The target was a DUF3221 domain-containing protein from Paenibacillaceae.

Target sequence: MKFFIFIYCFLLLITGCQSQSKENKPFEKEMSSDLFTLLVKIEKIEKSKINVHTELVYTGDQSVKFVHSDPLVGVVLGDGLTRPEIVNSFVGISGTLVKNQVHSYDKDRVFEIQPVDKIIYTEAFLTSNDEKKVIDLEINLDEIK

Starting minibinder sequence: GIEEIKEEIRERFKKYRGKKNLSEEQAWDAVVFYLWFNGYDLSDYSEEEIQEFAEVVLEYESQ

The predicted pose of the binder on its target:
Amino acid sequence: MKFFIFIYCFLLLITGCQSQSKENKPFEKEMSSDLFTLLVKIEKIEKSKINVHTELVYTGDQSVKFVHSDPLVGVVLGDGLTRPEIVNSFVGISGTLVKNQVHSYDKDRVFEIQPVDKIIYTEAFLTSNDEKKVIDLEINLDEIK
Amino acid sequence: GIEEIKEEIRERFKKYRGKKNLSEEQAWDAVVFYLWFNGYDLSDYSEEEIQEFAEVVLEYESQ
């Protein structure tokens, strides 16, 4: 029966495609401020398309209450000549972090890269211990090969 | 003024209606965060006034 062979070959093709895409290592960069670390992971999806994943890591020994923007980390592209303003909703979302806990609930951001795009700007917006905190991390697109 | 800030809060928070399940403490903290990052001086507002803003946030949790 030839149709069983056809189905079997189709499944093999799907598996092969996924395997090749999984071998690429994403670009990572981090910036720490006080007891918080902003971690940004960038993966090329296509020649002109990137996926940006953001995390915030807490490294303090004691549990901390914090309030953050939605999303916690704003992400925008810019041309490197004029820094764009990152404007989040700035509604305060409360949470609690323990040592080494990671906030990774921001949705991944996908961008089509335009010829004018040079820099990825990321900013984390939070308060903890009655202090306003902003953690900035810039990534030059030339760093992502 | 106070009433203008309440209207700003109503507009900004309405899309979170029924999705956040905020406590009174969380509503207070959300207002303080909002004011801070929108450039308001917290020292211009009494605790009673901040509580009025927090009650606006909580209105969306009572649906």

All structures and outcomes described here were computed, and none was measured.

## Variant 1: Q26E+F33G

In the binder's second helix, Q26 lay against target S94, and F33 against target V67, H68, S69, F90, G92 and F125 to T127. Given Q26E+F33G, the variant was expected to fall far short of the running best, the starting design, in binding. No reliable pose emerged. Removing such a well-surrounded ring probably left a cavity, although the two changes were not separated.

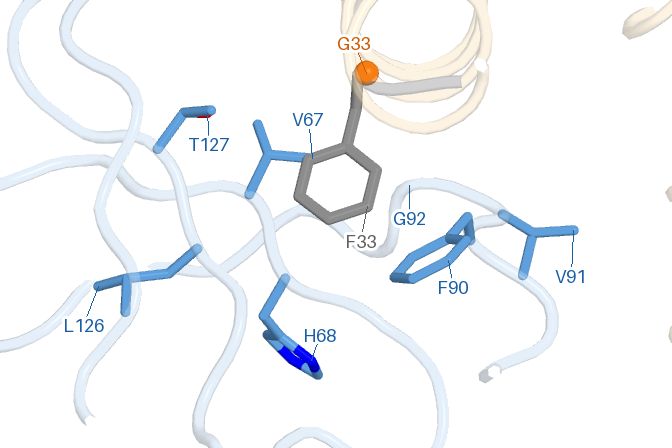
F33G overlaid on the earlier pose near target V67, H68, F90 and L126, with the old side chain gray, the new residue orange and target residues blue. Here and below, any dashes link polar atoms that lie close in one sampled model; the discussion ignores those that don't recur across predictions.

## Variant 2: F13L

F13, in the binder's first helix, rested on target V91. Following F13L, the target was predicted to be bound far worse than by the running best. The complex could not be modelled with confidence. Leucine is also hydrophobic, but may have been too small to cover V91.

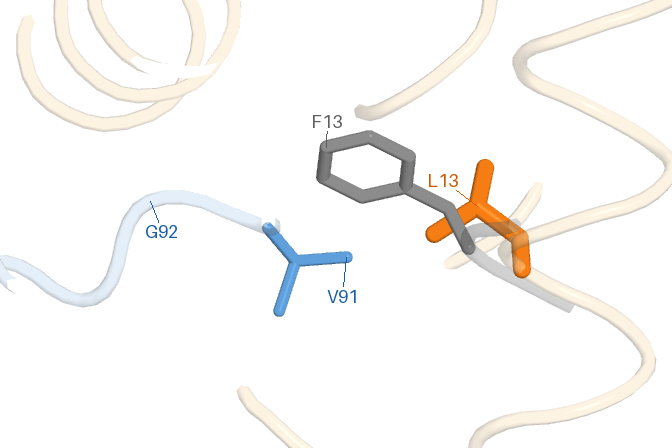
F13L overlaid on the earlier pose beside target V91 and G92.

## Variant 3: A30T

A30, in the binder's second helix, sat against target G92. With A30T applied, predicted binding was greatly reduced. The binder's placement became uncertain. Glycine lets a helix approach closely, and a branched threonine plausibly obstructed that approach.

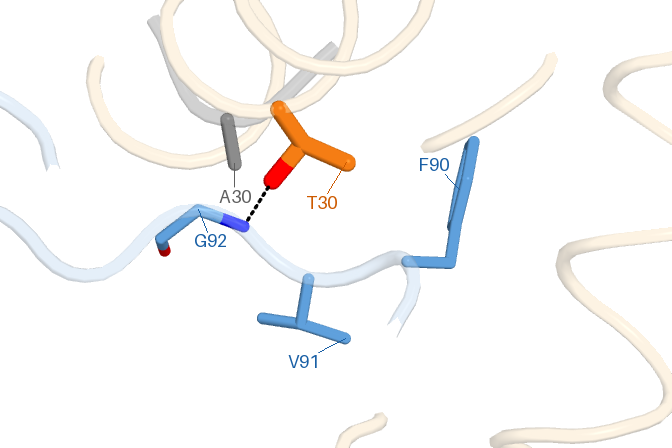
A30T with target F90, V91 and G92.

## Variant 4: A30T+F37M

Binder A30 faced target G92, while F37, further along the helix, met target F90, F125 to T127, K132 and V134. A30T+F37M rendered the binder less potent in the prediction. Again there was no dependable pose, and thus no contacts to explain why the loss was smaller than with A30T alone.

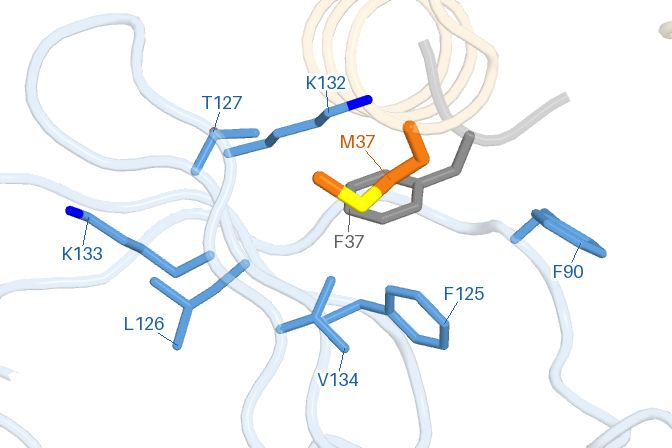
F37M among target F90, F125, L126, K132 and V134.

## Variant 5: F33Y

Binder F33 lay among target V67, H68, F90, L126 and their neighbours. F33Y sharply weakened predicted binding. No convincing complex was obtained. Tyrosine adds only a hydroxyl, which suggested that the site lacked room or a hydrogen-bond partner for it.

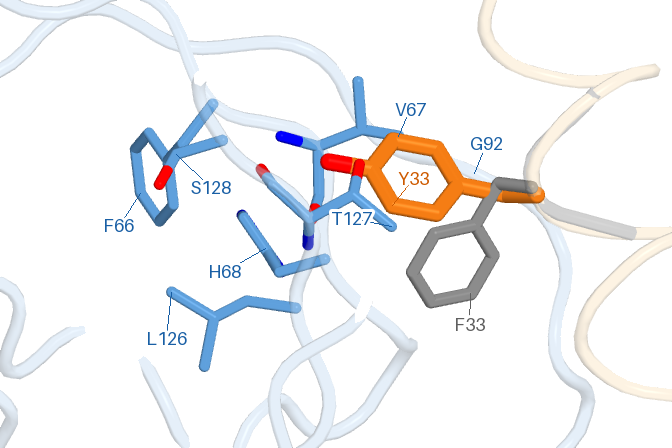
F33Y overlaid on the earlier pose near target V67, H68, L126 and T127.

## Variant 6: F33I+F37A

Binder F33 and F37, a helical turn apart, shared target F90 and F125 to T127. In silico, F33I+F37A lowered affinity greatly. The binding mode was unresolved. Losing both rings probably removed much of the hydrophobic contact surface.

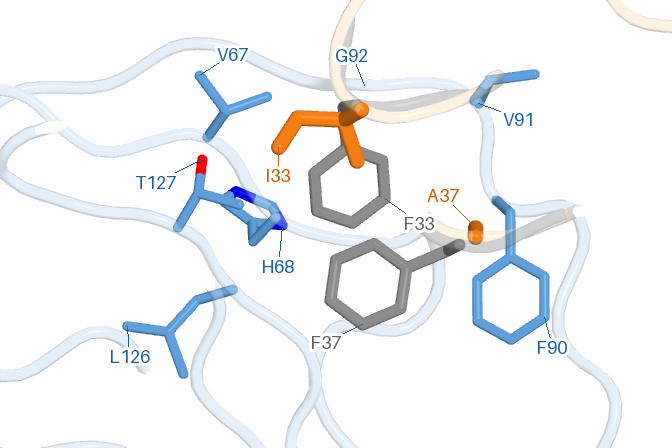
F33I+F37A overlaid on the earlier pose near target V67, F90, L126 and T127.

## Variant 7: K20Y+W36I

K20, in the loop between the binder's first two helices, grazed target V91, G92 and I93. W36, in the second helix, contacted target T127, D130 and K132. Given K20Y+W36I, the variant was expected to far surpass the running best in binding, and it took that place.

Y20 hydrogen-bonded to target D70 and packed against D70, V91 and I93, while I36 kept the tryptophan's partners. Binder Y16 lost its hydrogen bond to D70 but settled against target S89. Salt bridges formed from binder K19 to D70 and from binder D29 to target K65. Tyrosine plausibly suited this mixed polar and hydrophobic patch, but neither change was tested alone.

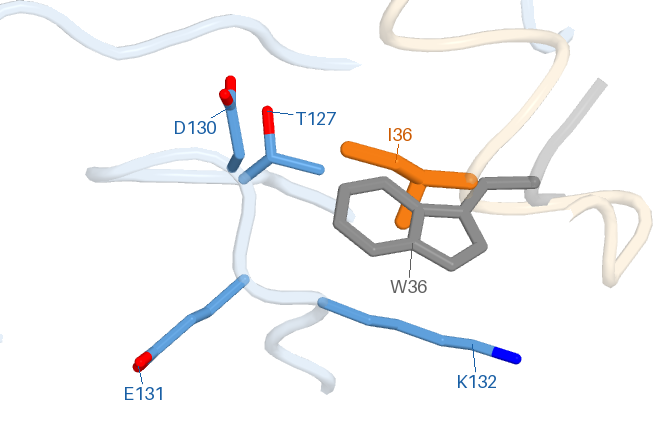
W36I beside target T127, D130, E131 and K132.

## Variant 8: F13L+F33Y

In the new running best, binder F13 still covered target V91, and F33 still lay among V67, H68, F90 and L126. Following F13L+F33Y, the target was predicted to be bound far worse. L13 only brushed F90 and V91. Both Y33 and binder F37 lacked contact with F90, which binder Y34 now touched. The hydroxyl may have disturbed the packing there, compounding any cost of L13.

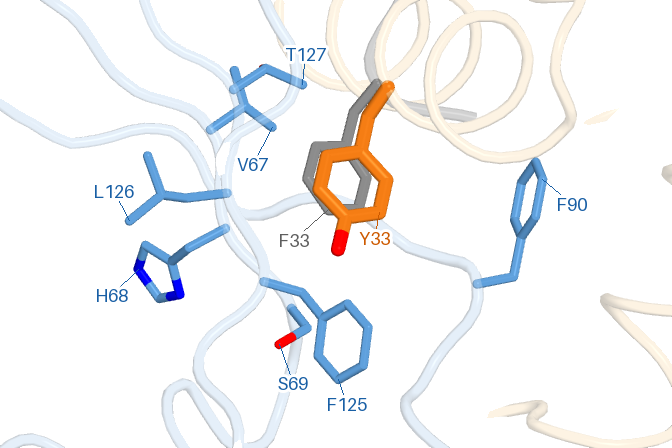
F33Y among target V67, H68, F90 and L126.

## Variant 9: F13L

The ring of binder F13 leaned on target V91. With F13L applied alone, modelled binding was reduced. L13 scarcely reached V91, binder Y16 lost that contact too, and binder K19 lost its salt bridge to target D70. The ring therefore seemed to help position the adjoining loop.

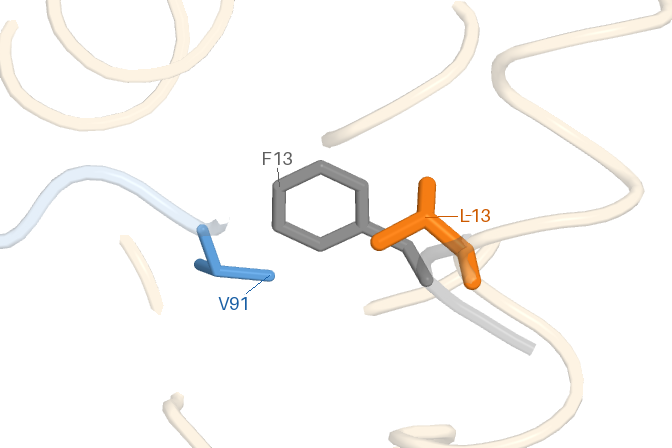
F13L beside target V91.

## Variant 10: R12Y+A30Q

Binder R12, in the first helix, contacted target V91, and A30 contacted target G92. R12Y+A30Q rendered the binder far less potent in the prediction. Y12 packed against target F90 and V91 and hydrogen-bonded to the F90 backbone, Q30 stayed on G92, and binder V32 met target D130. However, the K19 salt bridge and a hydrogen bond from binder D29 to target S94 disappeared. Crowding at position 30 would fit the A30T result, though R12Y may have contributed.

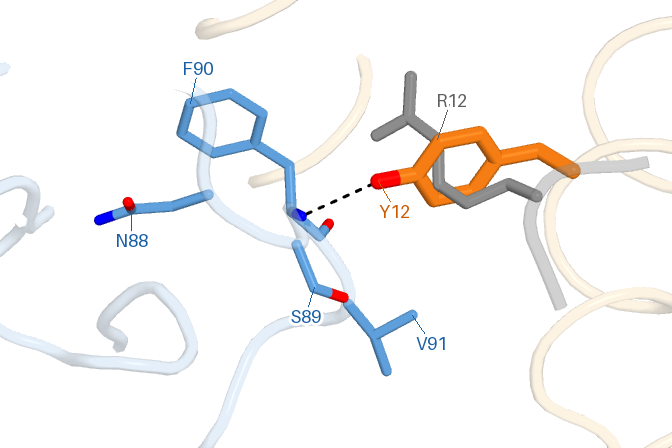
R12Y near target N88, S89, F90 and V91.

## Variant 11: Q26L+L42D

Binder Q26 now only skimmed target S94, while L42, in the loop after the second helix, lay against target D130. Q26L+L42D greatly weakened predicted binding. L26 remained marginal, and D42 made no lasting contact. Repulsion between D42 and D130 was a plausible, unisolated cause.

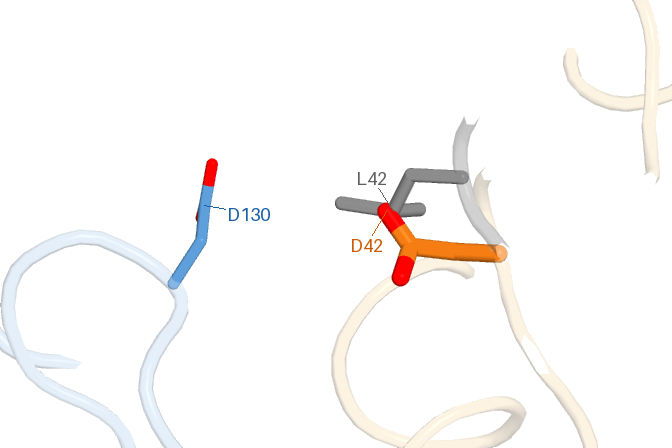
L42D near target D130.

## Variant 12: F37L

Binder F37 spanned target F90, F125 to T127, K132 and V134. In silico, F37L lowered affinity. L37 retained only F90 and F125, and a new hydrogen bond from binder Y20 to target S89 did not compensate. Leucine apparently lacked the reach to fill the site.

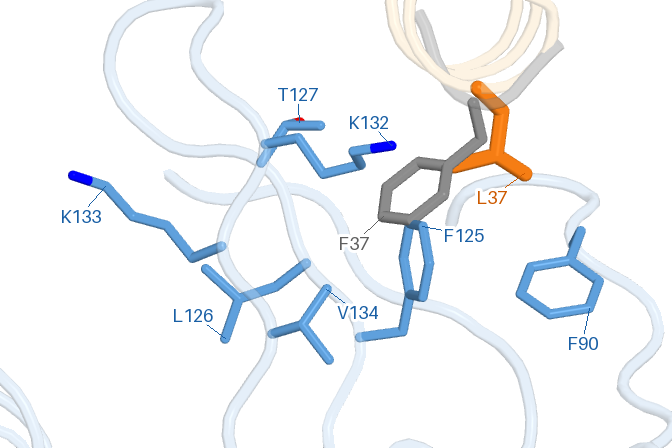
F37L among target F90, F125, L126, K132 and V134.

## Variant 13: V32K

V32, in the binder's second helix, made only glancing contact with target D130. Given V32K, the variant was expected to surpass the running best in binding, and the change was carried forward. K32 formed a salt bridge with D130, probably because its long, positive side chain could reach and complement the carboxylate.

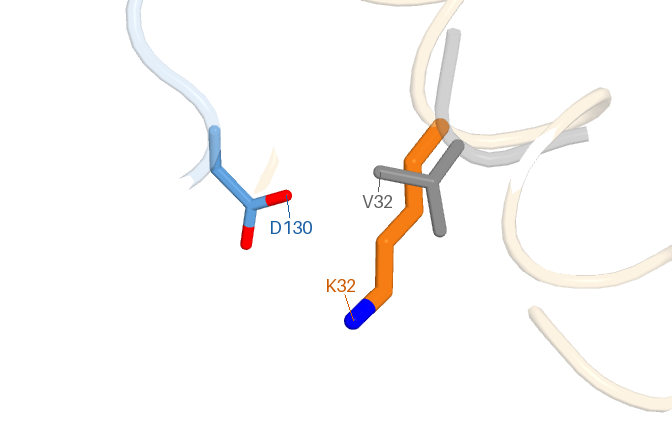
V32K beside target D130.

## Variant 14: K15G+F37M

Binder K15, in the first loop, had no persistent target contact, whereas F37 occupied the site between target F90 and V134. Following K15G+F37M, the target was predicted to be bound about as well as by the running best, which was retained. G15 likewise made no steady contact. M37 reached F90, F125, L126 and K132, so flexible methionine may have filled the site better than leucine, though it was not tested alone.

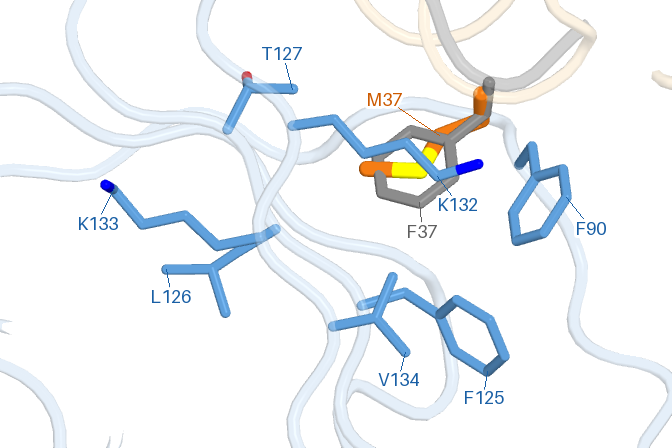
F37M with target F90, F125, L126, K132 and V134.

## Variant 15: K32R+Y34I

In the binder's second helix, K32 paired with target D130, and Y34 lightly touched target F90. With K32R+Y34I applied, predicted binding was enhanced, giving a new running best. R32 kept the salt bridge despite lying near the like-charged target K65, and I34 grazed F90 and V91. Binder R12 gained a hydrogen bond to the F90 backbone and Y16 one to target S89, while F33 lost target F125. These indirect shifts may have helped, but did not show which change mattered.

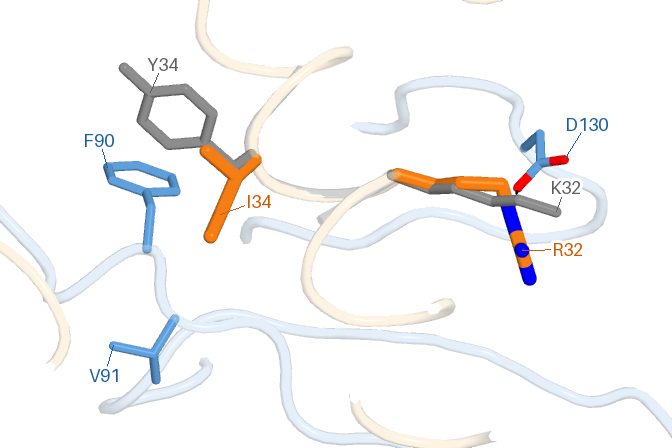
K32R+Y34I with target F90, V91 and D130.

## Variant 16: Y20I

Binder Y20 hydrogen-bonded to target D70 and lay across V91 and I93. Y20I rendered the binder less potent in the prediction. I20 held no stable contact, and the K19 salt bridge was lost. Binder R12, K15 and Y16 gained contacts with target F90, S89 and D70, respectively, without offsetting this. The tyrosine's ring and hydroxyl probably helped anchor the loop.

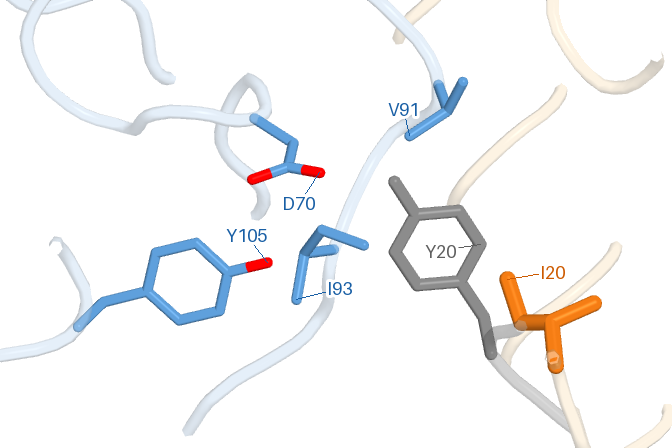
Y20I near target D70, V91, I93 and Y105.

## What the predictions favored

The best design, variant 15, carried K20Y+V32R+Y34I+W36I relative to the start and was predicted to bind far better, with a confidently modelled interface.

Final sequence: GIEEIKEEIRERFKKYRGKYNLSEEQAWDAVRFILIFNGYDLSDYSEEEIQEFAEVVLEYESQ

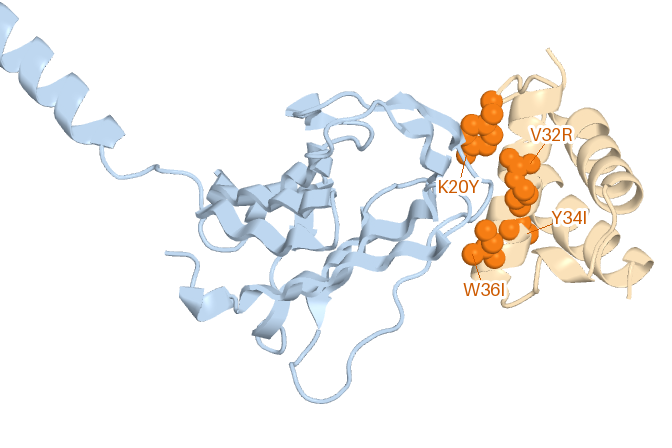
The final complex, with the target pale blue, the binder pale orange and side chains differing from the start as orange spheres.

The predictions favored a hydrophobic center built from binder F13 on target V91, F33 among target V67, H68, F90 and L126, and F37, or possibly methionine, against target F90 and F125. Small A30 suited target G92, and isoleucine sufficed at binder position 36. Around this center, they favored binder Y20 across target D70, V91 and I93, and lysine or arginine at position 32 facing target D130. The final design also paired binder K19 with D70, and binder E25 and D29 with target K65, though these positions were never varied.

The predictions disfavored leucine at binder positions 13 and 37, larger residues at 30, every tested replacement of F33, isoleucine at 20 and, less certainly, an acidic residue at 42 beside target D130.